# Mutating a minibinder against the response regulator TodT

Target, TodT from Paraburkholderia (possibly a single domain of it): MVTAPFVSIVDDDESVRLATASLIRSLGWSAQVYASADAFLRSNACVSTACVVCDIQMPGMTGLEMQAQLIANGMRLPIIFVTAFPSDATRRRASENGARYFLHKPIDAAEFTRCLQSILGSGETR

Starting binder, 87 residues: MREEIESLMKRLVEELEPVDEEFARVHEGARRNFVSGQVPAAFILQFMKNNKAELIEKYPDAPNYDEIKAIFDELIALLKALAEEEQ

Backbone model:
Amino acid sequence: MVTAPFVSIVDDDESVRLATASLIRSLGWSAQVYASADAFLRSNACVSTACVVCDIQMPGMTGLEMQAQLIANGMRLPIIFVTAFPSDATRRRASENGARYFLHKPIDAAEFTRCLQSILGSGETR
Amino acid sequence: MREEIESLMKRLVEELEPVDEEFARVHEGARRNFVSGQVPAAFILQFMKNNKAELIEKYPDAPNYDEIKAIFDELIALLKALAEEEQ
Repeated sequence: MVTAPFVSIVDDDESVRLATASLIRSLGWSAQVYASADAFLRSNACVSTACVVCDIQMPGMTGLEMQAQLIANGMRLPIIFVTAFPSDATRRRASENGARYFLHKPIDAAEFTRCLQSILGSGETR
Repeated sequence: MREEIESLMKRLVEELEPVDEEFARVHEGARRNFVSGQVPAAFILQFMKNNKAELIEKYPDAPNYDEIKAIFDELIALLKALAEEEQ
């Protein structure tokens, strides 16, 4: 299904990566997983992805640092941030830099699905 | 020039689909990001160079190999010119 949106998942937690990818694929979209922001930035995915689902708290480059790098490269990719440690300051910074959504772990499947559908178009023809 | 690039990217996706559906999907993603302006031409150019190399390495026996390679070559030339204008 070449028309299916391609979503990139950036999270250092393997169980989260696999569960998130499984959910995205069950909705009819394609998913690629990355254990770090650096791995994502080196990949073809930063050019081809329809959306990035990114953890904020990661070893090495954080999710917010990854967002800053994409902006510095002139890229305006849709980003959904996820975090176990939300704060007003982190939410504000993500929003000021243009993140589309900011979600709390554990990810609620219904909420996540609605966020993705808003970004990618649901496959709903209306 | 942008319209010609967009048309060739669409044709590339169509030609890649019977060869490798995931390879085609990646190019469709790049096409959408180019059309929407979410990714600059310079990054699309490098993406095409990298994937032309992948075509040569992994798919030399594709029935439509020569057509696909020609599309990559034309895209690279046009994207190089566009990326120079955007600087």

The site on the target ran from the N-terminal segment (V2 to P5), across strand residues F6, S30 and Q32, to helical N44, V47 and S48 and the following T49. It also took in N73 and the loop from G74 to L77. The binder faced it mainly with helix 2, helix 3 and the loop between them.

All structures and changes in binding here came from a computer model's assessment of predicted interfaces, and none was measured. Each variant was made from the running best and compared with it.

## Binder helix 2 and the target backbone around V47

The first variant carried A24->E and N33->K, both in binder helix 2. A24 had rested against target V2, and N33 had hydrogen bonded to the backbone of target V47 and T49. Predicted binding was far weaker, with no reliable placement of the binder. Lysine probably could not reproduce the bonds of asparagine's short amide, and glutamate put a charge beside a valine.

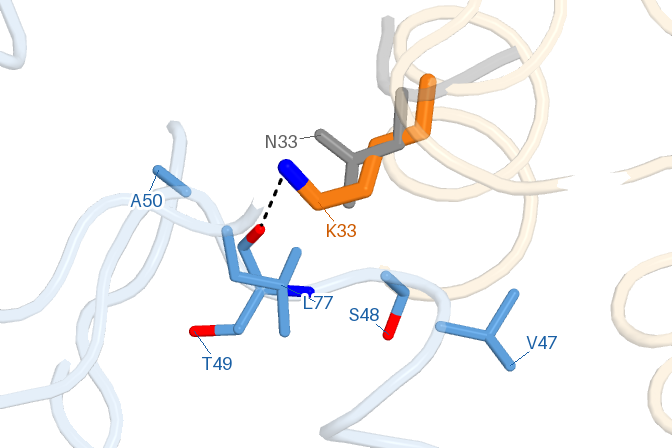
Binder N33->K near target V47, S48 and T49, with the old side chain gray, the new one orange and target residues blue. In every panel, a dashed line is a polar contact in that particular model; only those that persist from model to model count as bonds in the text.

Next came E17->R, E21->L and N33->W. Binder E17, in helix 1, had leaned on target V2, E21 had grazed target M1 and V2, and N33 had its backbone bonds. This variant was predicted to bind far worse, and its pose was uncertain. Tryptophan is a bulky substitute for a small amide, though the other mutations may have contributed.

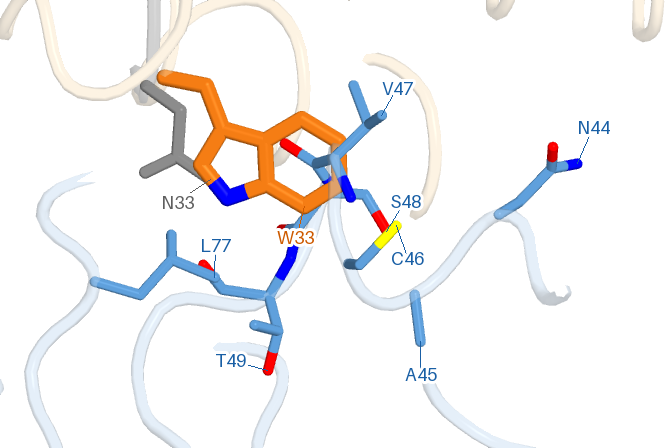
Binder N33->W laid onto the earlier design's pose, near target V47, S48 and T49.

V39->F in the binder loop was paired with F47->E in helix 3. Both old residues had packed against target V47, and binder F47 also met target N44. Predicted binding fell steeply, leaving no dependable complex. The likely costs were crowding from the new ring and a charge replacing the hydrophobic cover over target V47.

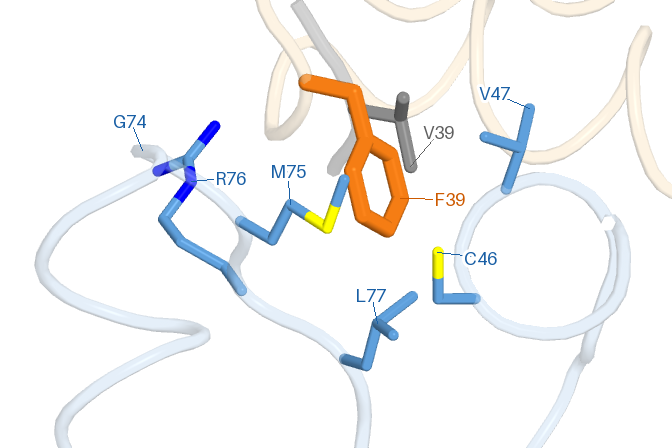
Binder V39->F laid onto the earlier design's pose, near target V47, M75 and R76.

Another variant combined P18->G, E28->Q and N33->R. Binder P18, in helix 1, had no consistent target contact, E28 only brushed target V2, and N33 bonded to the target backbone. It was predicted to bind much worse and did not dock convincingly. Position 33 was again the obvious suspect, since the other two had contributed little contact.

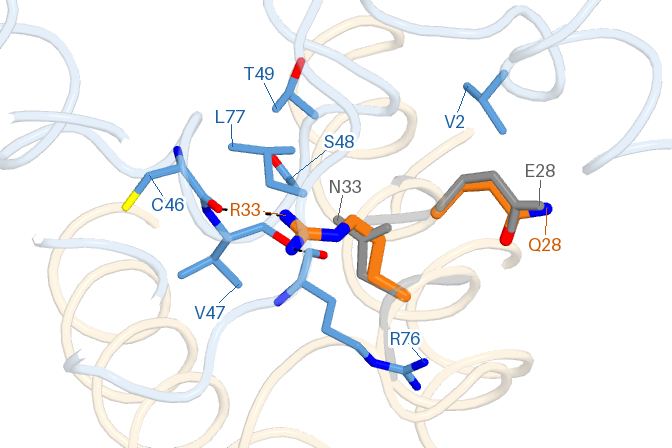
Binder N33->R and E28->Q, with target V2, V47, S48 and T49.

## The binder loop and its flanking helices

A24->L and Q38->S changed opposite sides of the interface. Binder A24 had touched target V2, while loop residue Q38 lay against target R76 and shared a backbone-to-backbone hydrogen bond with it. Predicted binding was stronger, and this became the running best.

L24 now packed on target T3, and binder R25 gained packing on target F6. S38 kept the backbone bond, which needs no particular side chain, but lost the packing on R76. Binder A30 loosened from target S48, and binder N51 lost its bond to target N44. Leucine's extra nonpolar surface may have helped, but the two mutations were not separated.

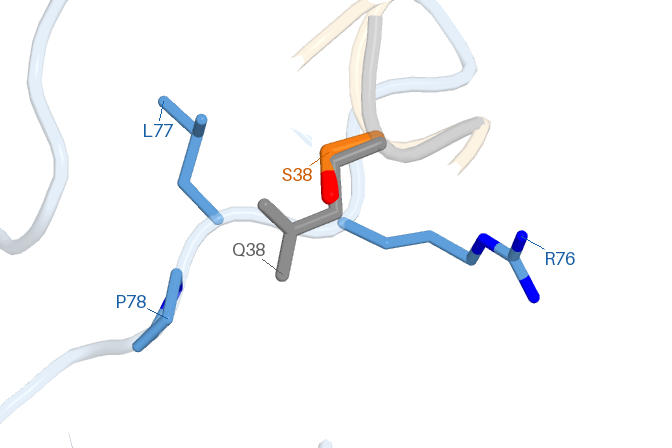
Binder Q38->S beside target R76, L77 and P78.

With L24 and S38 carried forward, the next variant added N33->K, P40->M and F43->K. Besides N33's backbone bonds, this affected the packing of binder P40 on target G74 and M75, and of helix 3 residue F43 on target N73 and M75. Predicted binding was far weaker, and no clear pose emerged. A lysine against the target's methionine plausibly compounded the loss of the asparagine.

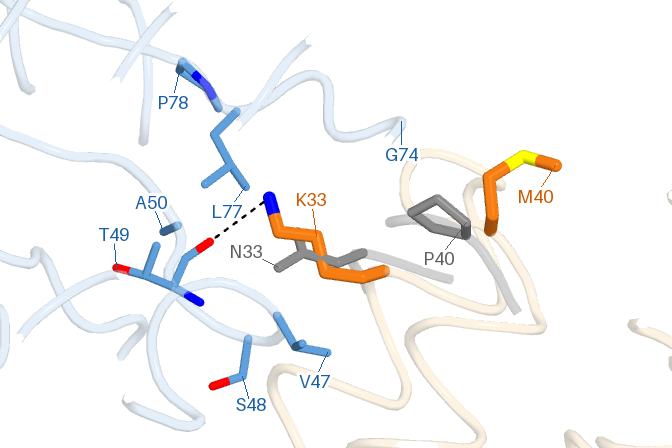
Binder N33->K and P40->M, with target V47, T49, G74 and L77.

L24->I, N33->D and F43->L were milder in shape. Binder L24 had contacted target T3, N33 the backbone of target V47 and T49, and F43 target N73 and M75. The variant was predicted to bind far worse, with no trustworthy orientation. Aspartate resembles asparagine but cannot donate hydrogen bonds to backbone carbonyls, which may have mattered more than its fit.

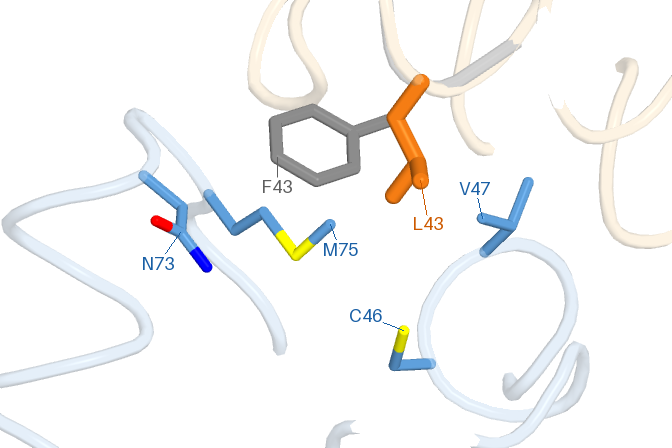
Binder F43->L laid onto the earlier design's pose, near target V47, N73 and M75.

V26->H, A30->T and N50->Q altered light contacts. Binder V26 had skimmed target F6 and S48, A30 target V47 and S48, and N50, in helix 3, target N44. Predicted binding dropped sharply, and the model could not settle on a complex. Such faint contacts did not explain the loss, although larger polar groups may have fitted poorly under helix 2.

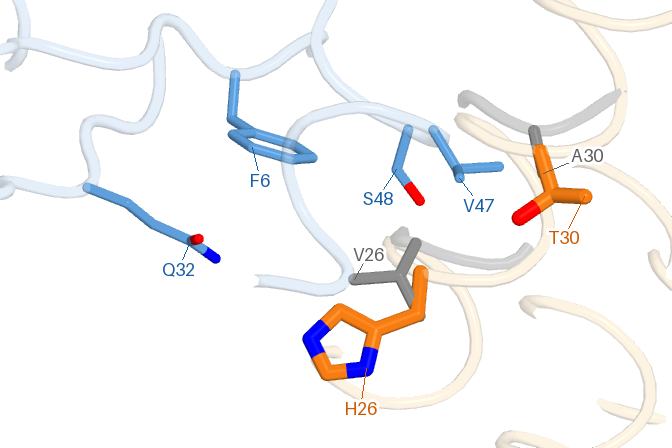
Binder V26->H and A30->T laid onto the earlier design's pose, near target F6, Q32, V47 and S48.

## Helix 2 and the target's N-terminal segment

R25->K came with V39->D. In the running best, binder R25 hydrogen bonded to target S30 and the backbone of target A4, and packed on target F6 and S30. Binder V39 sat on target V47. The pair was predicted to bind much worse and gave no credible pose. Lysine keeps the charge but lacks arginine's flat, multi-donor tip, and aspartate was probably a poor neighbor for the target's valine.

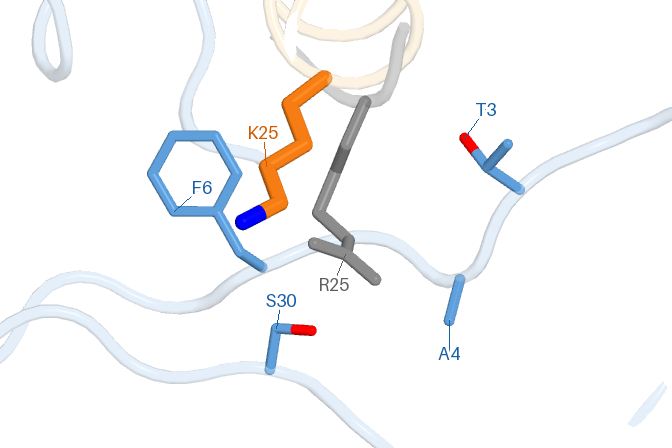
Binder R25->K laid onto the earlier design's pose, near target T3, A4, F6 and S30.

R25->L and N33->S replaced the binder arginine that reached target A4, F6 and S30 and the asparagine that bridged target V47 and T49. Predicted binding was far weaker. L25 merely packed on target T3, and S33 bonded to the V47 backbone but no longer to T49. New contacts from binder R32 to target T3 and binder S38 to target R76 apparently could not offset the lost hydrogen bonds.

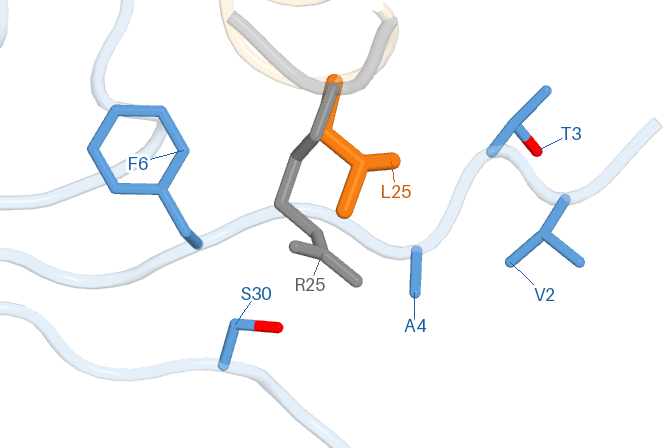
Binder R25->L with target T3, A4, F6 and S30.

R25->M was then tried with P40->E and I44->V. Binder R25 had the same contacts, P40 covered target G74 and M75, and I44, in helix 3, just reached target V47. This variant was predicted to bind worse. M25 packed on target T3 and F6 without hydrogen bonding, E40 kept only target G74, and V44 lost steady contact. Binder V26 and N51 both engaged target N44, but the losses seemed to outweigh that.

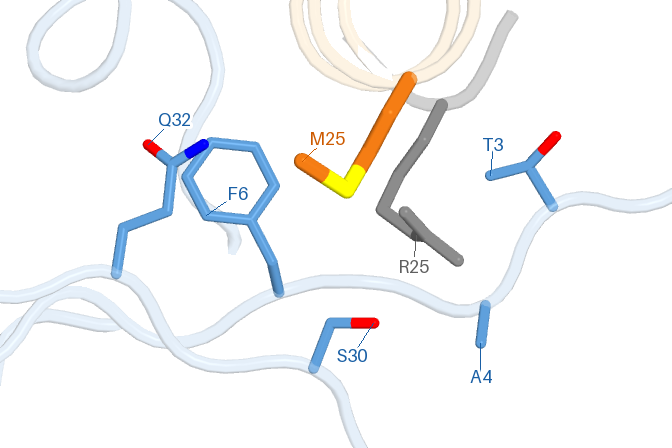
Binder R25->M with target T3, A4, F6 and S30.

E28->Q and R32->L both faced target T3, which binder E28 touched lightly and whose backbone R32 hydrogen bonded. Predicted binding was essentially unchanged, and the running best stayed. Q28 remained marginal, L32 had no lasting contact, and binder R25 picked up packing on T3. The R32 bond therefore looked dispensable, perhaps because it lay at the exposed edge of the site.

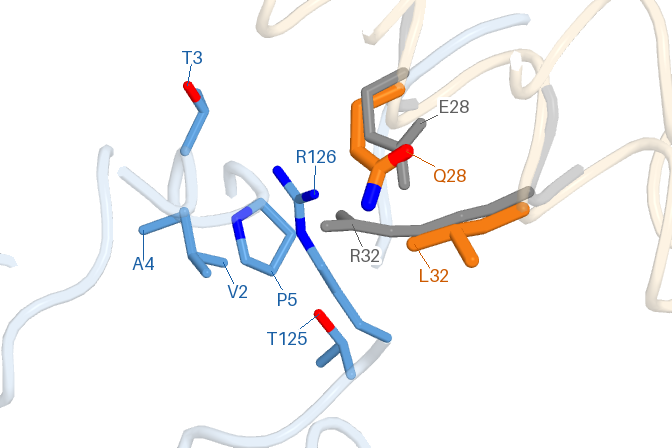
Binder R32->L and E28->Q, with target V2, T3, A4 and P5.

## The middle of helix 2 over target V47 and S48

G29->Q and A30->S enlarged two small binder residues that had only grazed target V47 and S48. Predicted binding was weaker. Q29 packed on target S48, T49 and A50, S30 met target V47, and binder L24, V26 and V39 gained contacts too. However, binder E22 lost its hydrogen bond to target Q32, R25 left target F6, and F47 left target N44. The added bulk may have shifted the helix, trading established contacts for less useful ones.

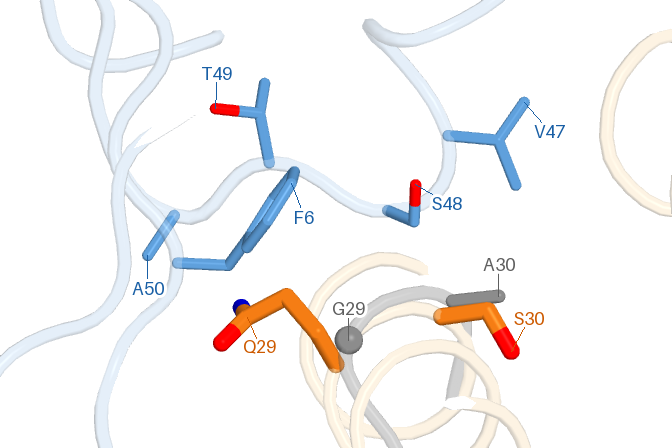
Binder G29->Q and A30->S, with target V47, S48, T49 and A50.

The next set was G29->T, S38->Q and I44->F. Binder G29 had been close to target V47 and S48, S38 bonded to target R76 through its backbone, and I44 brushed target V47. It was predicted to bind far worse.

T29 packed on target S48 to A50, Q38 regained packing on R76, and F44 reached V47. Binder A30 and F47 also met target S48, while binder R25 lost its packing on target S30. These mostly added contacts did not explain the result. Both variants with a side chain at 29 lost ground, hinting that glycine let the helix sit close.

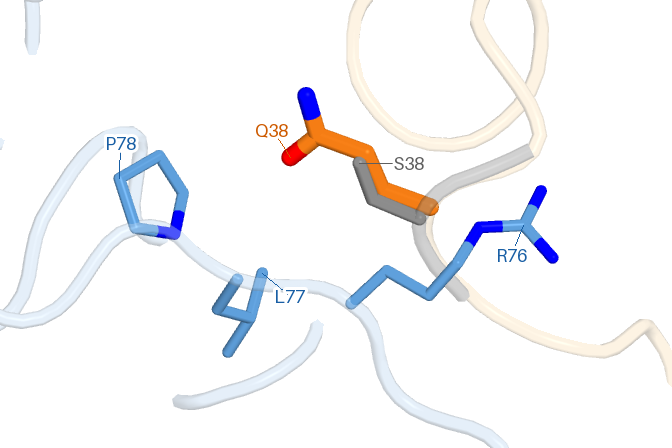
Binder S38->Q beside target R76, L77 and P78.

A30->R and P40->L replaced a binder alanine lying near target V47 and S48 and the proline on target G74 and M75. Predicted binding was much weaker, with the binder's position left unresolved. Arginine may have put a charge in a nonpolar spot, and removing proline may have loosened the loop.

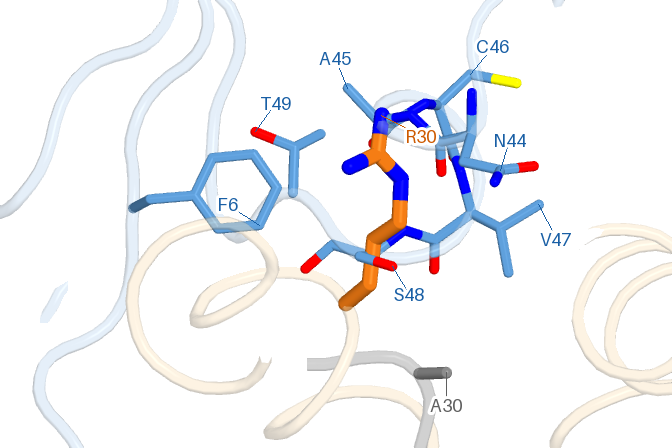
Binder A30->R laid onto the earlier design's pose, near target N44, V47 and S48.

## Helix 3 and the patch around target M75

E28->A, A30->M and F43->M went in together. Binder E28 had skimmed target T3, A30 had skimmed target V47 and S48, and F43 had packed on target N73 and M75. The variant was predicted to bind better and became the running best.

A28 now packed on T3 and M30 on V47, while M43 kept the phenylalanine's partners. Binder V39 reached target M75, V26 packed on target N44, and N51 recovered its bond to N44. Flexible, nonpolar methionines plausibly molded to the V47 and M75 surface, though this variant alone could not divide the credit.

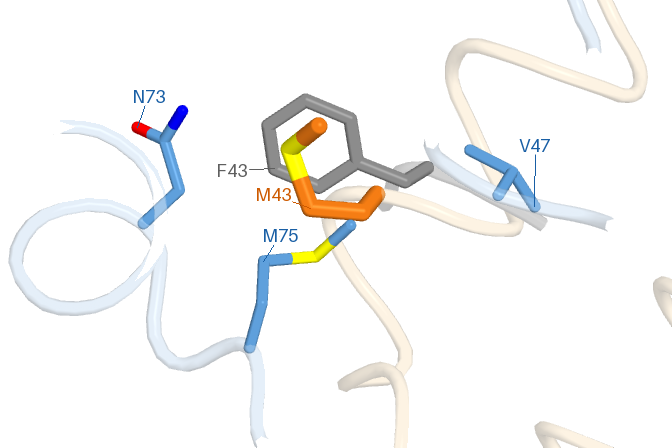
Binder F43->M with target V47, N73 and M75.

From that design, M30->A and M43->F restored the original residues, replacing the methionine on target V47 and the one on target N73 and M75. Predicted binding was weaker. A30 barely reached the target, while F43 kept both partners. Binder V26 lost its packing on target N44 and a backbone hydrogen bond to target S48, and V39 lost target M75. Since A28 remained, at least one methionine evidently mattered.

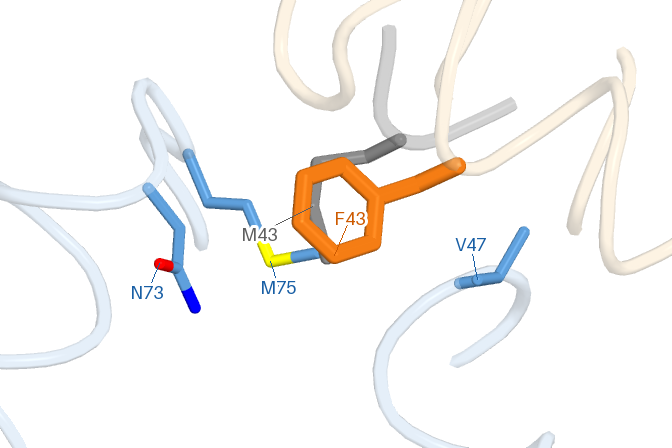
Binder M43->F with target V47, N73 and M75.

S38->Q and M43->F were another pair of reversions, at the backbone bond to target R76 and the packing on target N73 and M75. This variant was predicted to bind worse. Q38 added packing on R76, F43 added target V47, binder M30 met target S48, and binder F47 met target S43 and C46. Yet binder V26 again lost its backbone bond to S48. F43 was common to both reversions, suggesting that the rigid ring seated the binder less well.

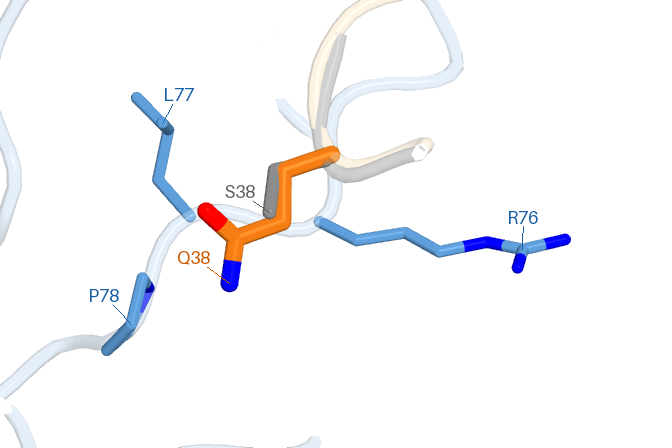
Binder S38->Q with target R76, L77 and P78.

R25->K, A28->V and M43->L were all fairly conservative. Binder R25 now bonded to the backbone of target V2 and packed on target F6, A28 touched target T3, and M43 lay on target N73 and M75. Predicted binding was far weaker. K25 packed on T3 and F6 without the hydrogen bond, V28 stayed on T3, and L43 kept only M75. Binder R32 and N51 also lost their bonds to target T3 and N44. Small losses across the interface probably added up.

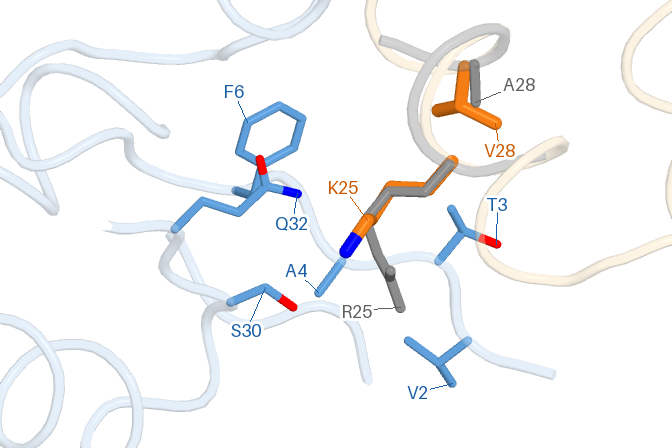
Binder R25->K and A28->V, with target V2, T3, A4 and F6.

## What TodT wants from a binder

The best design overall carried A24->L, E28->A, A30->M, Q38->S and F43->M. It was predicted to bind far better than the start, with a confidently modelled interface.

Final binder: MREEIESLMKRLVEELEPVDEEFLRVHAGMRRNFVSGSVPAAMILQFMKNNKAELIEKYPDAPNYDEIKAIFDELIALLKALAEEEQ

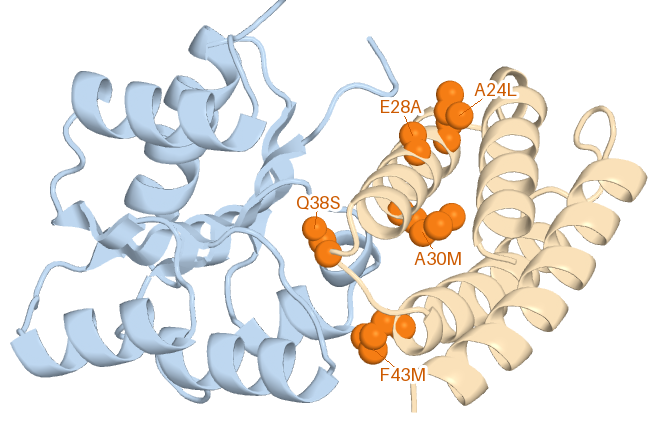
The whole final complex, with the target pale blue, the binder pale orange and side chains that differ from the start as orange spheres.

The predictions favored two polar anchors on binder helix 2: asparagine at 33, bonding to the backbone of target V47 and T49, and arginine at 25, bonding to the target's N-terminal backbone while packing on F6. Every variant that replaced either was predicted to bind worse, though each also carried other mutations.

Target V47 and M75 favored nonpolar cover from binder M30, V39, P40, M43 and F47, with flexible methionine apparently suiting 43 better than phenylalanine or leucine. At target V2 and T3, binder L24 and A28 supplied modest hydrophobic packing. Binder V26 and N51 held target N44, and serine sufficed at 38, where the bond to target R76 came from the backbone. Binder R32 appeared replaceable.

The predictions argued against charges at binder positions 30, 39, 40, 43 and 47, against adding a side chain at G29, and against treating lysine as arginine or aspartate as asparagine. Extra contacts were no guarantee of stronger predicted binding, especially when existing hydrogen bonds were lost along the way.